The site on this target, an HTH AraC/XylS-type domain-containing protein from Sphingobacterium, posed a mixed chemical problem. Its helices and loops set aromatic and aliphatic side chains among lysines, glutamates and accessible backbone, so a binder had to cover greasy surface without stranding polar groups. All structures and effects on binding described here came from prediction, and none from experiment.

Target sequence: MMINGRDFWKKNDEETILAFKTLIEQYLHKHKRLDFYLSKLNISKLELERISADVLGLSPAKFLRNFIVERIKKDLTTTEIRMKTLCDKYGFASASTLTRFVKSSTGMTPSQYRALKYEK

Starting nanobody: QVQLVESGGGLVQAGGSLRLSCAASGSDLVIANMGWYRQAPGKQRDFLAVIKLFGGTNYADSVKGRFTISRDNAKNTAYLQMNSLKVEDTAVYYCAANLFGSPGYFYWGQGTQVTVSS

Backbone model:
Amino acid sequence: MMINGRDFWKKNDEETILAFKTLIEQYLHKHKRLDFYLSKLNISKLELERISADVLGLSPAKFLRNFIVERIKKDLTTTEIRMKTLCDKYGFASASTLTRFVKSSTGMTPSQYRALKYEK
Amino acid sequence: QVQLVESGGGLVQAGGSLRLSCAASGSDLVIANMGWYRQAPGKQRDFLAVIKLFGGTNYADSVKGRFTISRDNAKNTAYLQMNSLKVEDTAVYYCAANLFGSPGYFYWGQGTQVTVSS
């Protein structure tokens, strides 16, 4: 049996990306891996890769990492948050893991990045 | 899995109003769209309204201006405000929902009866 109005239910790729962003905002303190977000959206990796490339121009894994890094960068330059508290806030098991994450994205350790606020 | 439970149906006089609710459970998943259909005896299930996760809506022409769909994402609940009800609105009203990864697969509620008397 055909159900009238089914075409109104077709998702918009922009809506999928907005839902992804909203989930990242909600779960970034616990979940830094793409697999969690794929399961919450009930979407395959291949499909989210297609959508993210089309809407954002980058992979969903890279978008997720960039989102988390930008939040950490803001905390480092706008607050005096201690390294241990930063690890707890973003769900890093150790300071070394946090440092590696920040350095791979920015080229700087968290301490080096924080020092940038004193150059103003 | 997503389970949908409708409420708020009943008997109302023509010209009156009713507000239907549809609560979704299976809270591990993000629900992309929620919507309402109705089915009168011997007729096909007809689309009424749909609301996207972030507020975009569409309505069937037959109810535009009289029915308003809304949702509360914190409660995983959609609402259908039905005003200026007519005898022709008498039907079983069904909630439906889908997920982002499978937009063609609909989850359905069991339905709630709305009866409009003259």

Numbering runs sequentially along each chain rather than following an antibody scheme. Mutations were always in the nanobody, and each trial was built on the best design so far, the parent sequence.

At the start, the nanobody's Asn33 (CDR1) and Asn98 (CDR3) hydrogen-bonded to the backbone of target Trp9 and packed against that residue. Its Phe54 (CDR2) and Phe100 (CDR3) lay on the target helix carrying Glu15 and Ala19.

## Trial 1

Relative to the parent sequence, Phe54Met + Asn98Tyr + Leu99His + Phe100Ala was predicted to bind far worse. No reliable pose emerged. Both rings on the target's Glu15 helix were removed, along with an amide that bonded to its Trp9 backbone. Any of these losses could have mattered.

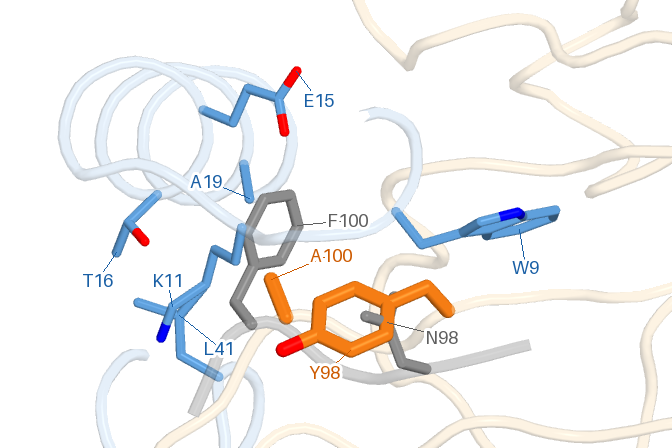
Phe100Ala and Asn98Tyr near target Trp9, Glu15 and Ala19, with old side chains gray, new ones orange and target residues blue. In every panel, a dashed line is a polar contact in that particular model; some don't hold up in repeat predictions, and the text doesn't count them.

## Trial 2

The Gly35Leu + Lys52Tyr + Asn98Leu + Phe106Trp mutations severely compromised predicted affinity. The complex could not be modelled confidently. Binder positions 35, 98 and 106 all bordered target Trp9, so crowding there was plausible, and tyrosine removed a positive charge beside target Glu15.

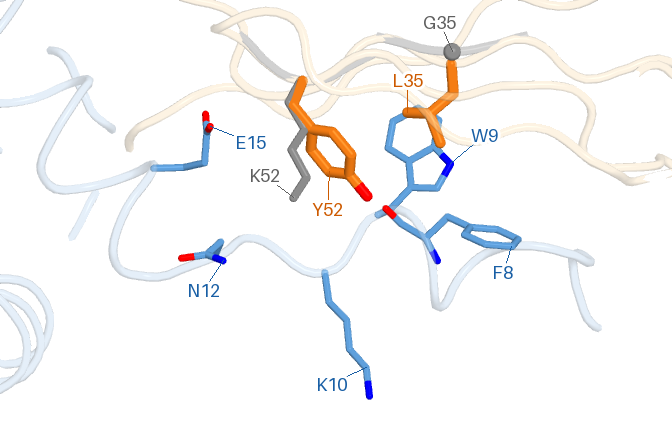
Lys52Tyr and Gly35Leu, laid onto the parent's pose, near target Phe8, Trp9 and Glu15.

## Trial 3

Asn58Thr + Ala97Leu + Leu99Gln + Phe100Tyr was a large predicted regression from the parent sequence. It gave no trustworthy pose. The binder's Phe100 had packed against target Glu15, Thr16, Ala19 and Leu41, where an added hydroxyl might have fitted poorly, but the accompanying changes prevented assigning blame.

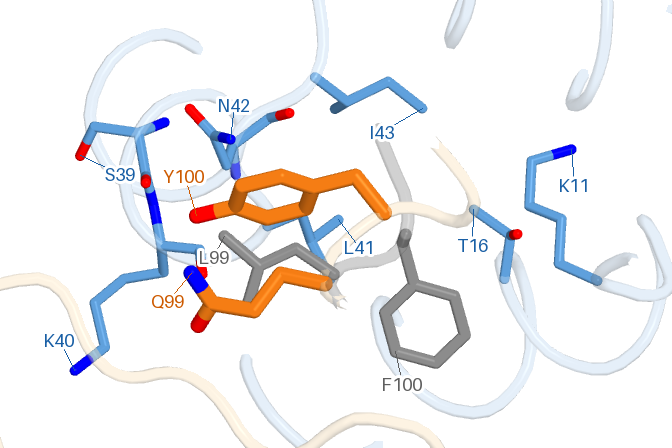
Phe100Tyr and Leu99Gln, laid onto the parent's pose, near target Thr16, Leu41 and Asn42.

## Trial 4

Set against the parent sequence, the Asp28Asn + Leu29Gly + Asn58Val + Ala97Thr variant was expected to bind much more weakly. Its placement was uncertain. In CDR1, Asp28 had made a backbone hydrogen bond to target Lys40, and Leu29 had packed on the same lysine. Glycine may have loosened this loop, though that was not tested alone.

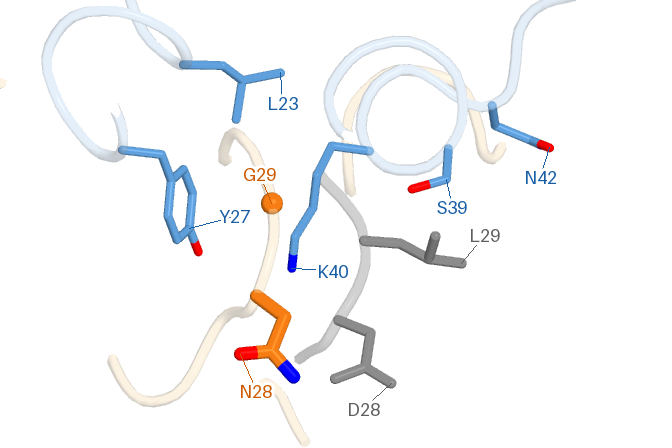
Leu29Gly and Asp28Asn near target Ser39, Lys40 and Asn42.

## Trial 5

Compared with the parent sequence, Val30Glu + Gly35Leu + Asn58Trp + Gly101Val was predicted to bind far worse. Again no dependable pose formed. The binder's Val30 had packed on target Leu23, an unwelcoming neighbor for a carboxylate. Its Gly101 had bonded backbone to backbone with target Asn42, an arrangement that a branched side chain might have strained.

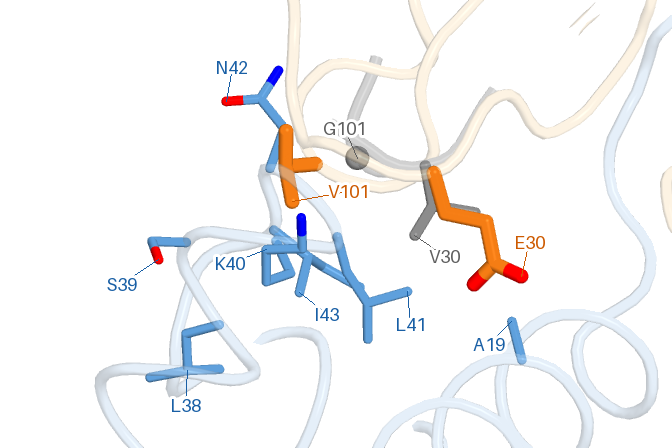
Val30Glu and Gly101Val, laid onto the parent's pose, near target Lys40, Leu41 and Asn42.

## Trial 6

The Asn33Pro mutation sharply reduced predicted affinity. This CDR1 substitution alone left no credible pose. Proline could not donate asparagine's hydrogen bond to the target's Trp9 backbone, and its ring may also have distorted the binder's own main chain.

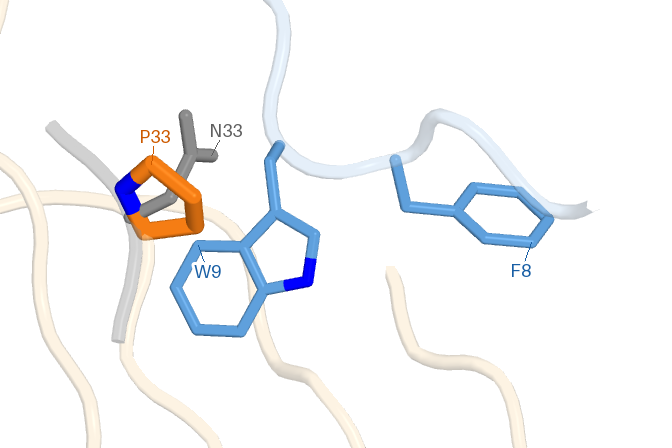
Asn33Pro beside target Phe8 and Trp9.

## Trial 7

Tyr105Lys was a predicted improvement and became the parent sequence. Neither side chain at this CDR3 position touched the target consistently. Packing against target Lys11 passed from the binder's Pro103 to its Phe100, suggesting a small loop adjustment, but the contacts did not explain the gain.

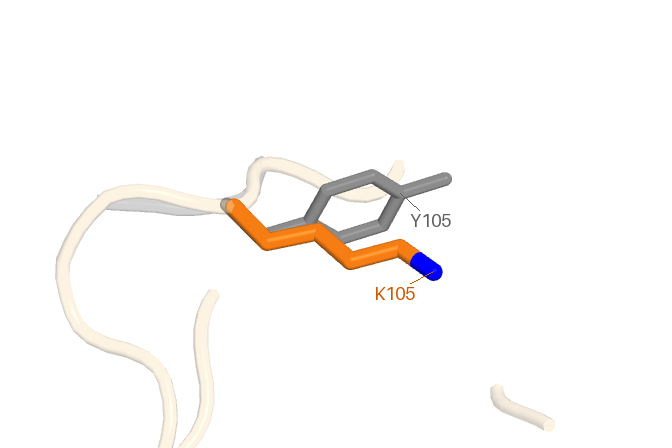
Tyr105Lys, with no target residue close enough to be drawn.

## Trial 8

Against the new parent sequence, the Asn33Leu variant was expected to bind more weakly. Leucine only grazed target Phe8, and the hydrogen bonds from binder positions 33 and 98 to the Trp9 backbone both disappeared. New CDR2 contacts with target Glu15 did not compensate. Together with the proline result, this suggested that position 33 needed its amide.

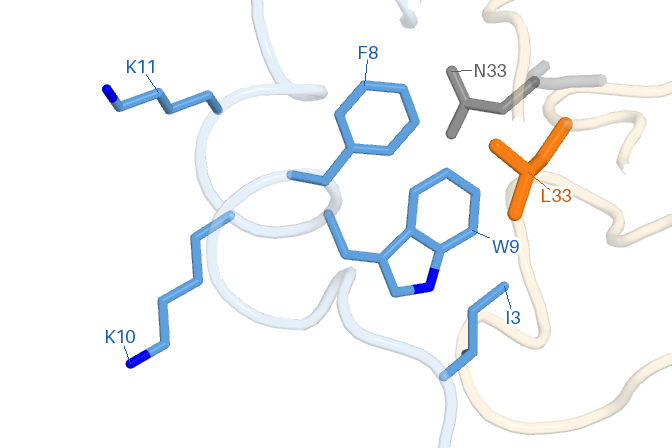
Asn33Leu near target Phe8, Trp9 and Lys10.

## Trial 9

Relative to the parent sequence, Phe54Trp was predicted to bind far worse. The phenyl ring had rested on target Leu18 and Ala19, whereas the indole yielded no convincing pose. Since both are aromatic, size or shape was the likely difficulty.

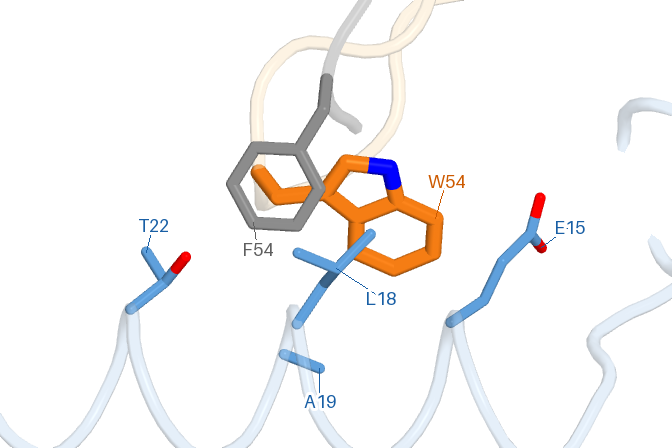
Phe54Trp beside target Glu15, Leu18, Ala19 and Thr22.

## Trial 10

The Lys52Arg mutation boosted predicted affinity and was carried forward. In CDR2, lysine had formed a salt bridge with target Glu15 and a hydrogen bond to the Lys10 backbone. Arginine kept both, packed against Glu15 and also bonded to the target's Phe8 backbone. Its broad guanidinium group probably served several acceptors at once better than an amine could.

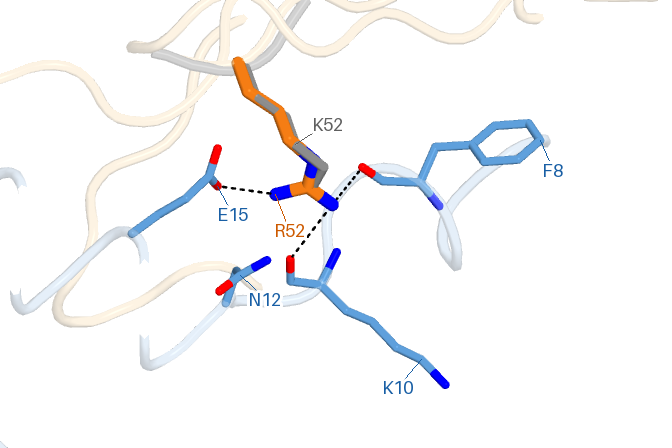
Lys52Arg among target Phe8, Lys10 and Glu15.

## Trial 11

Ala32Tyr was a large predicted step back from the parent sequence. This CDR1 alanine had made no lasting target contact, yet tyrosine left the pose unresolved. No lost contact explained that, and there may simply have been too little room for a ring.

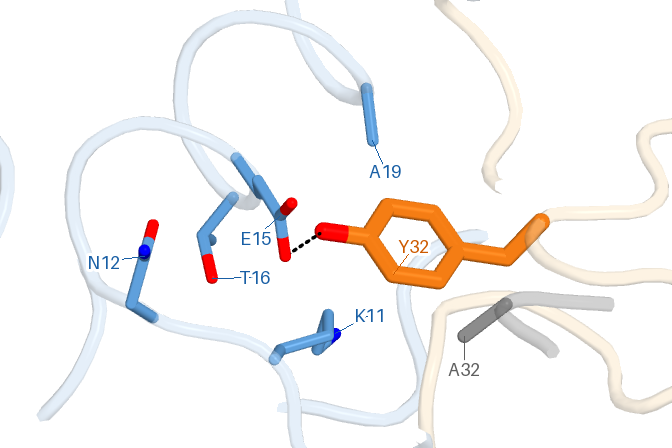
Ala32Tyr near target Lys11, Asn12, Glu15 and Thr16.

## Trial 12

Set against the parent sequence, the Leu29Ala + Gly56Ser + Asn58Trp + Phe106Asp variant was expected to bind more tightly, and it took over as parent. In CDR2, Asn58 had packed only on target Phe8. Tryptophan spread across target Ile3, Asn4, Gly5 and Phe8 and hydrogen-bonded to the Ile3 backbone. In CDR3, Asp106 gave up phenylalanine's packing on target Ile3 but added a hydrogen bond to Trp9 while still lying against it. The binder's Ala29 and Ser56 merely brushed the target.

The pose also shifted. Framework Tyr37 lost its contacts with target Ile3 and Asn4, while framework Phe47 reached Trp9 and the binder's Ser102 bonded to target Glu47. This trial could not apportion the credit, but it suggested that Trp58 had not been the main fault in trial 5.

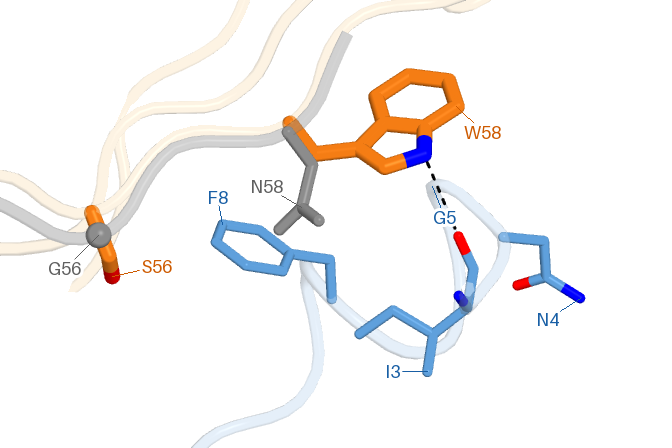
Asn58Trp and Gly56Ser near target Ile3, Asn4, Gly5 and Phe8.

## Trial 13

Compared with the parent sequence, Trp58Ser was predicted to bind worse. Serine retained only the packing on target Phe8. Farther away, the binder's Phe47 lost target Trp9 and its Ser102 lost target Glu47. This single change supported a real contribution from the indole, probably through both covering surface and steadying the shifted pose.

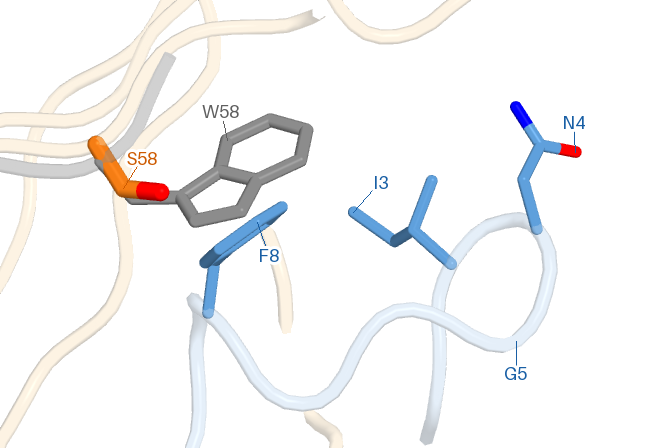
Trp58Ser near target Ile3, Asn4, Gly5 and Phe8.

## Trial 14

The Arg52Thr + Phe54Val + Thr57Ser + Asp106Ser mutations badly compromised predicted affinity. No pose could be trusted. Threonine could not replace the salt bridge to target Glu15, valine offered less surface to Leu18 and Ala19, and serine removed the carboxylate beside Trp9. The losses plausibly compounded.

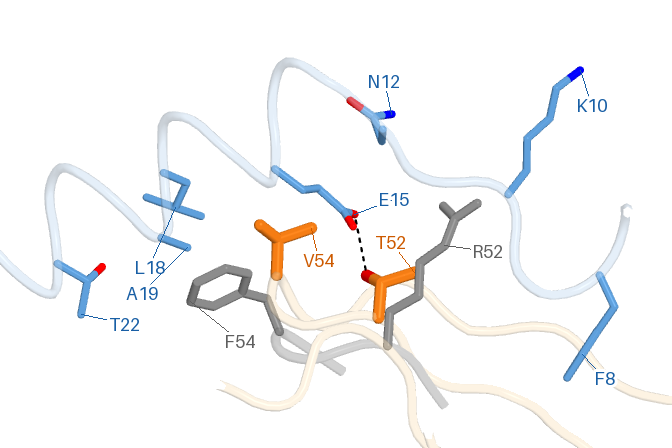
Arg52Thr and Phe54Val near target Phe8, Glu15, Leu18 and Ala19.

## Trial 15

Ala97Pro + Leu99Tyr + Gly101Ser + Ser102His was a steep predicted decline from the parent sequence. The reworked CDR3 gave no reliable pose. Its Leu99 and Gly101 had engaged target Asn42, and Ser102 had bonded to target Glu47 through backbone and side chain. Adding proline and replacing glycine may have disfavored the loop shape behind those contacts.

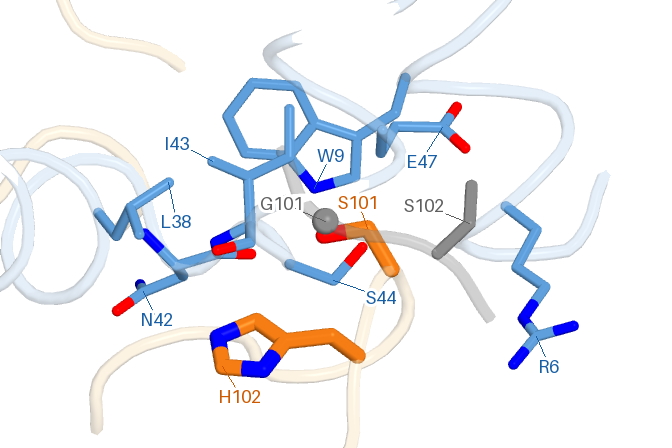
Gly101Ser and Ser102His near target Asn42, Ile43 and Glu47.

## Trial 16

Against the parent sequence, the Phe54Arg variant was expected to bind more weakly. Arginine kept the packing on target Leu18 but lost that on Glu15 and Ala19, along with a backbone hydrogen bond to Glu15. No salt bridge appeared despite the nearby glutamate. As with tryptophan, the patch seemed to prefer a compact, nonpolar ring.

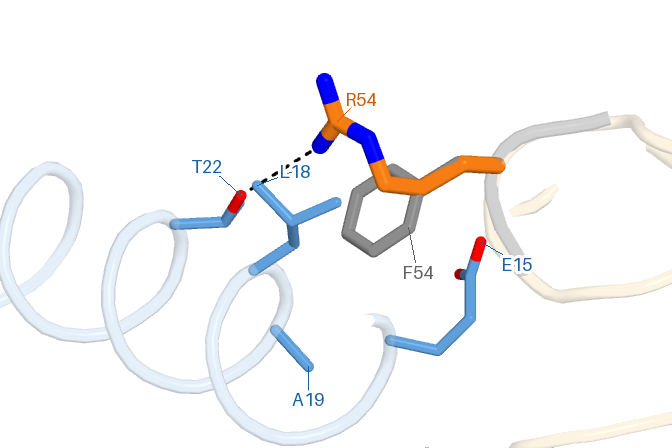
Phe54Arg beside target Glu15, Leu18 and Ala19.

## Trial 17

Relative to the parent sequence, Asn33Asp + Gly35Ser + Arg52Lys + Leu99Phe was predicted to bind far worse. The binder's Asp33 still packed on target Trp9, but lost the hydrogen bond to its backbone and put negative charge near target Glu15. The binder's Asn98 lost its Trp9 bond too. Lys52 kept the salt bridge but traded the target's Phe8 backbone for that of Lys10, Phe99 packed on target Asn42 as leucine had, and Ser35 made no steady contact. Earlier single mutations made positions 33 and 52 the likeliest causes.

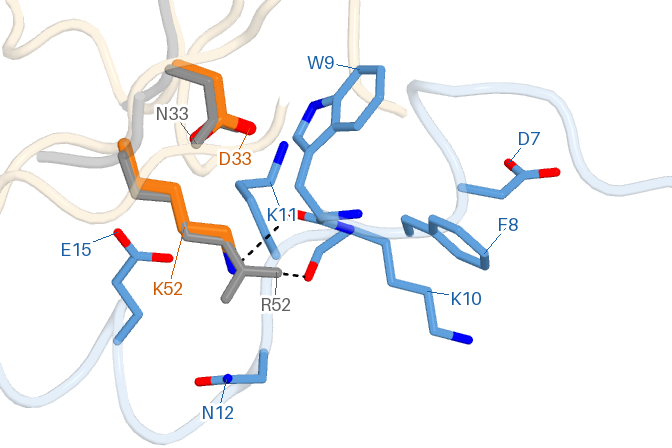
Arg52Lys and Asn33Asp near target Phe8, Trp9, Lys10 and Glu15.

## What the predictions favored

The best design came from trial 12 and carried Leu29Ala + Lys52Arg + Gly56Ser + Asn58Trp + Tyr105Lys + Phe106Asp. It was predicted to bind far better than the starting nanobody, although its modelled interface was only moderately confident.

Final nanobody: QVQLVESGGGLVQAGGSLRLSCAASGSDAVIANMGWYRQAPGKQRDFLAVIRLFGSTWYADSVKGRFTISRDNAKNTAYLQMNSLKVEDTAVYYCAANLFGSPGKDYWGQGTQVTVSS

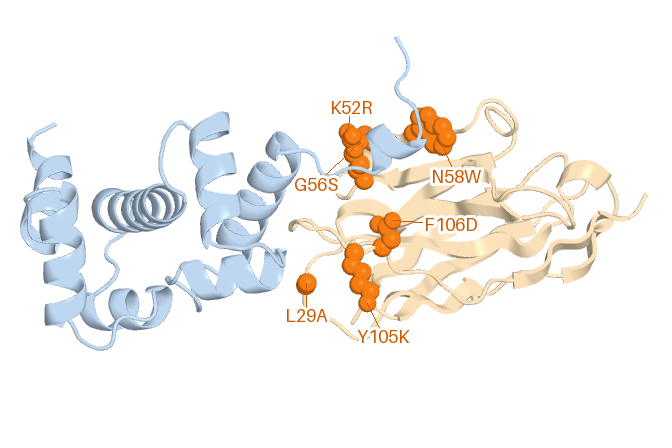
The final complex, with the target pale blue, the binder pale orange and side chains differing from the start as orange spheres.

The predictions favored a binder that surrounded target Phe8 and Trp9 while satisfying the nearby backbone. Single mutations supported asparagine at binder position 33 for the Trp9 backbone, arginine at 52 for Glu15 and the Phe8 backbone, phenylalanine at 54 for Leu18 and Ala19, and tryptophan at 58 for the stretch from Ile3 to Phe8. Lysine at 105 helped for unclear reasons.

The binder's Val30, Asn98, Phe100, Gly101, Ser102 and Asp106 also carried the interface, though none was tested alone. Their contacts suggested nonpolar side chains at 30 and 100, hydrogen-bonding ones at 98, 102 and 106, and an unhindered backbone at 101. The predictions disfavored bulk at 32, proline, leucine and probably negative charge at 33, a larger ring or positive charge at 54, and a small side chain at 58.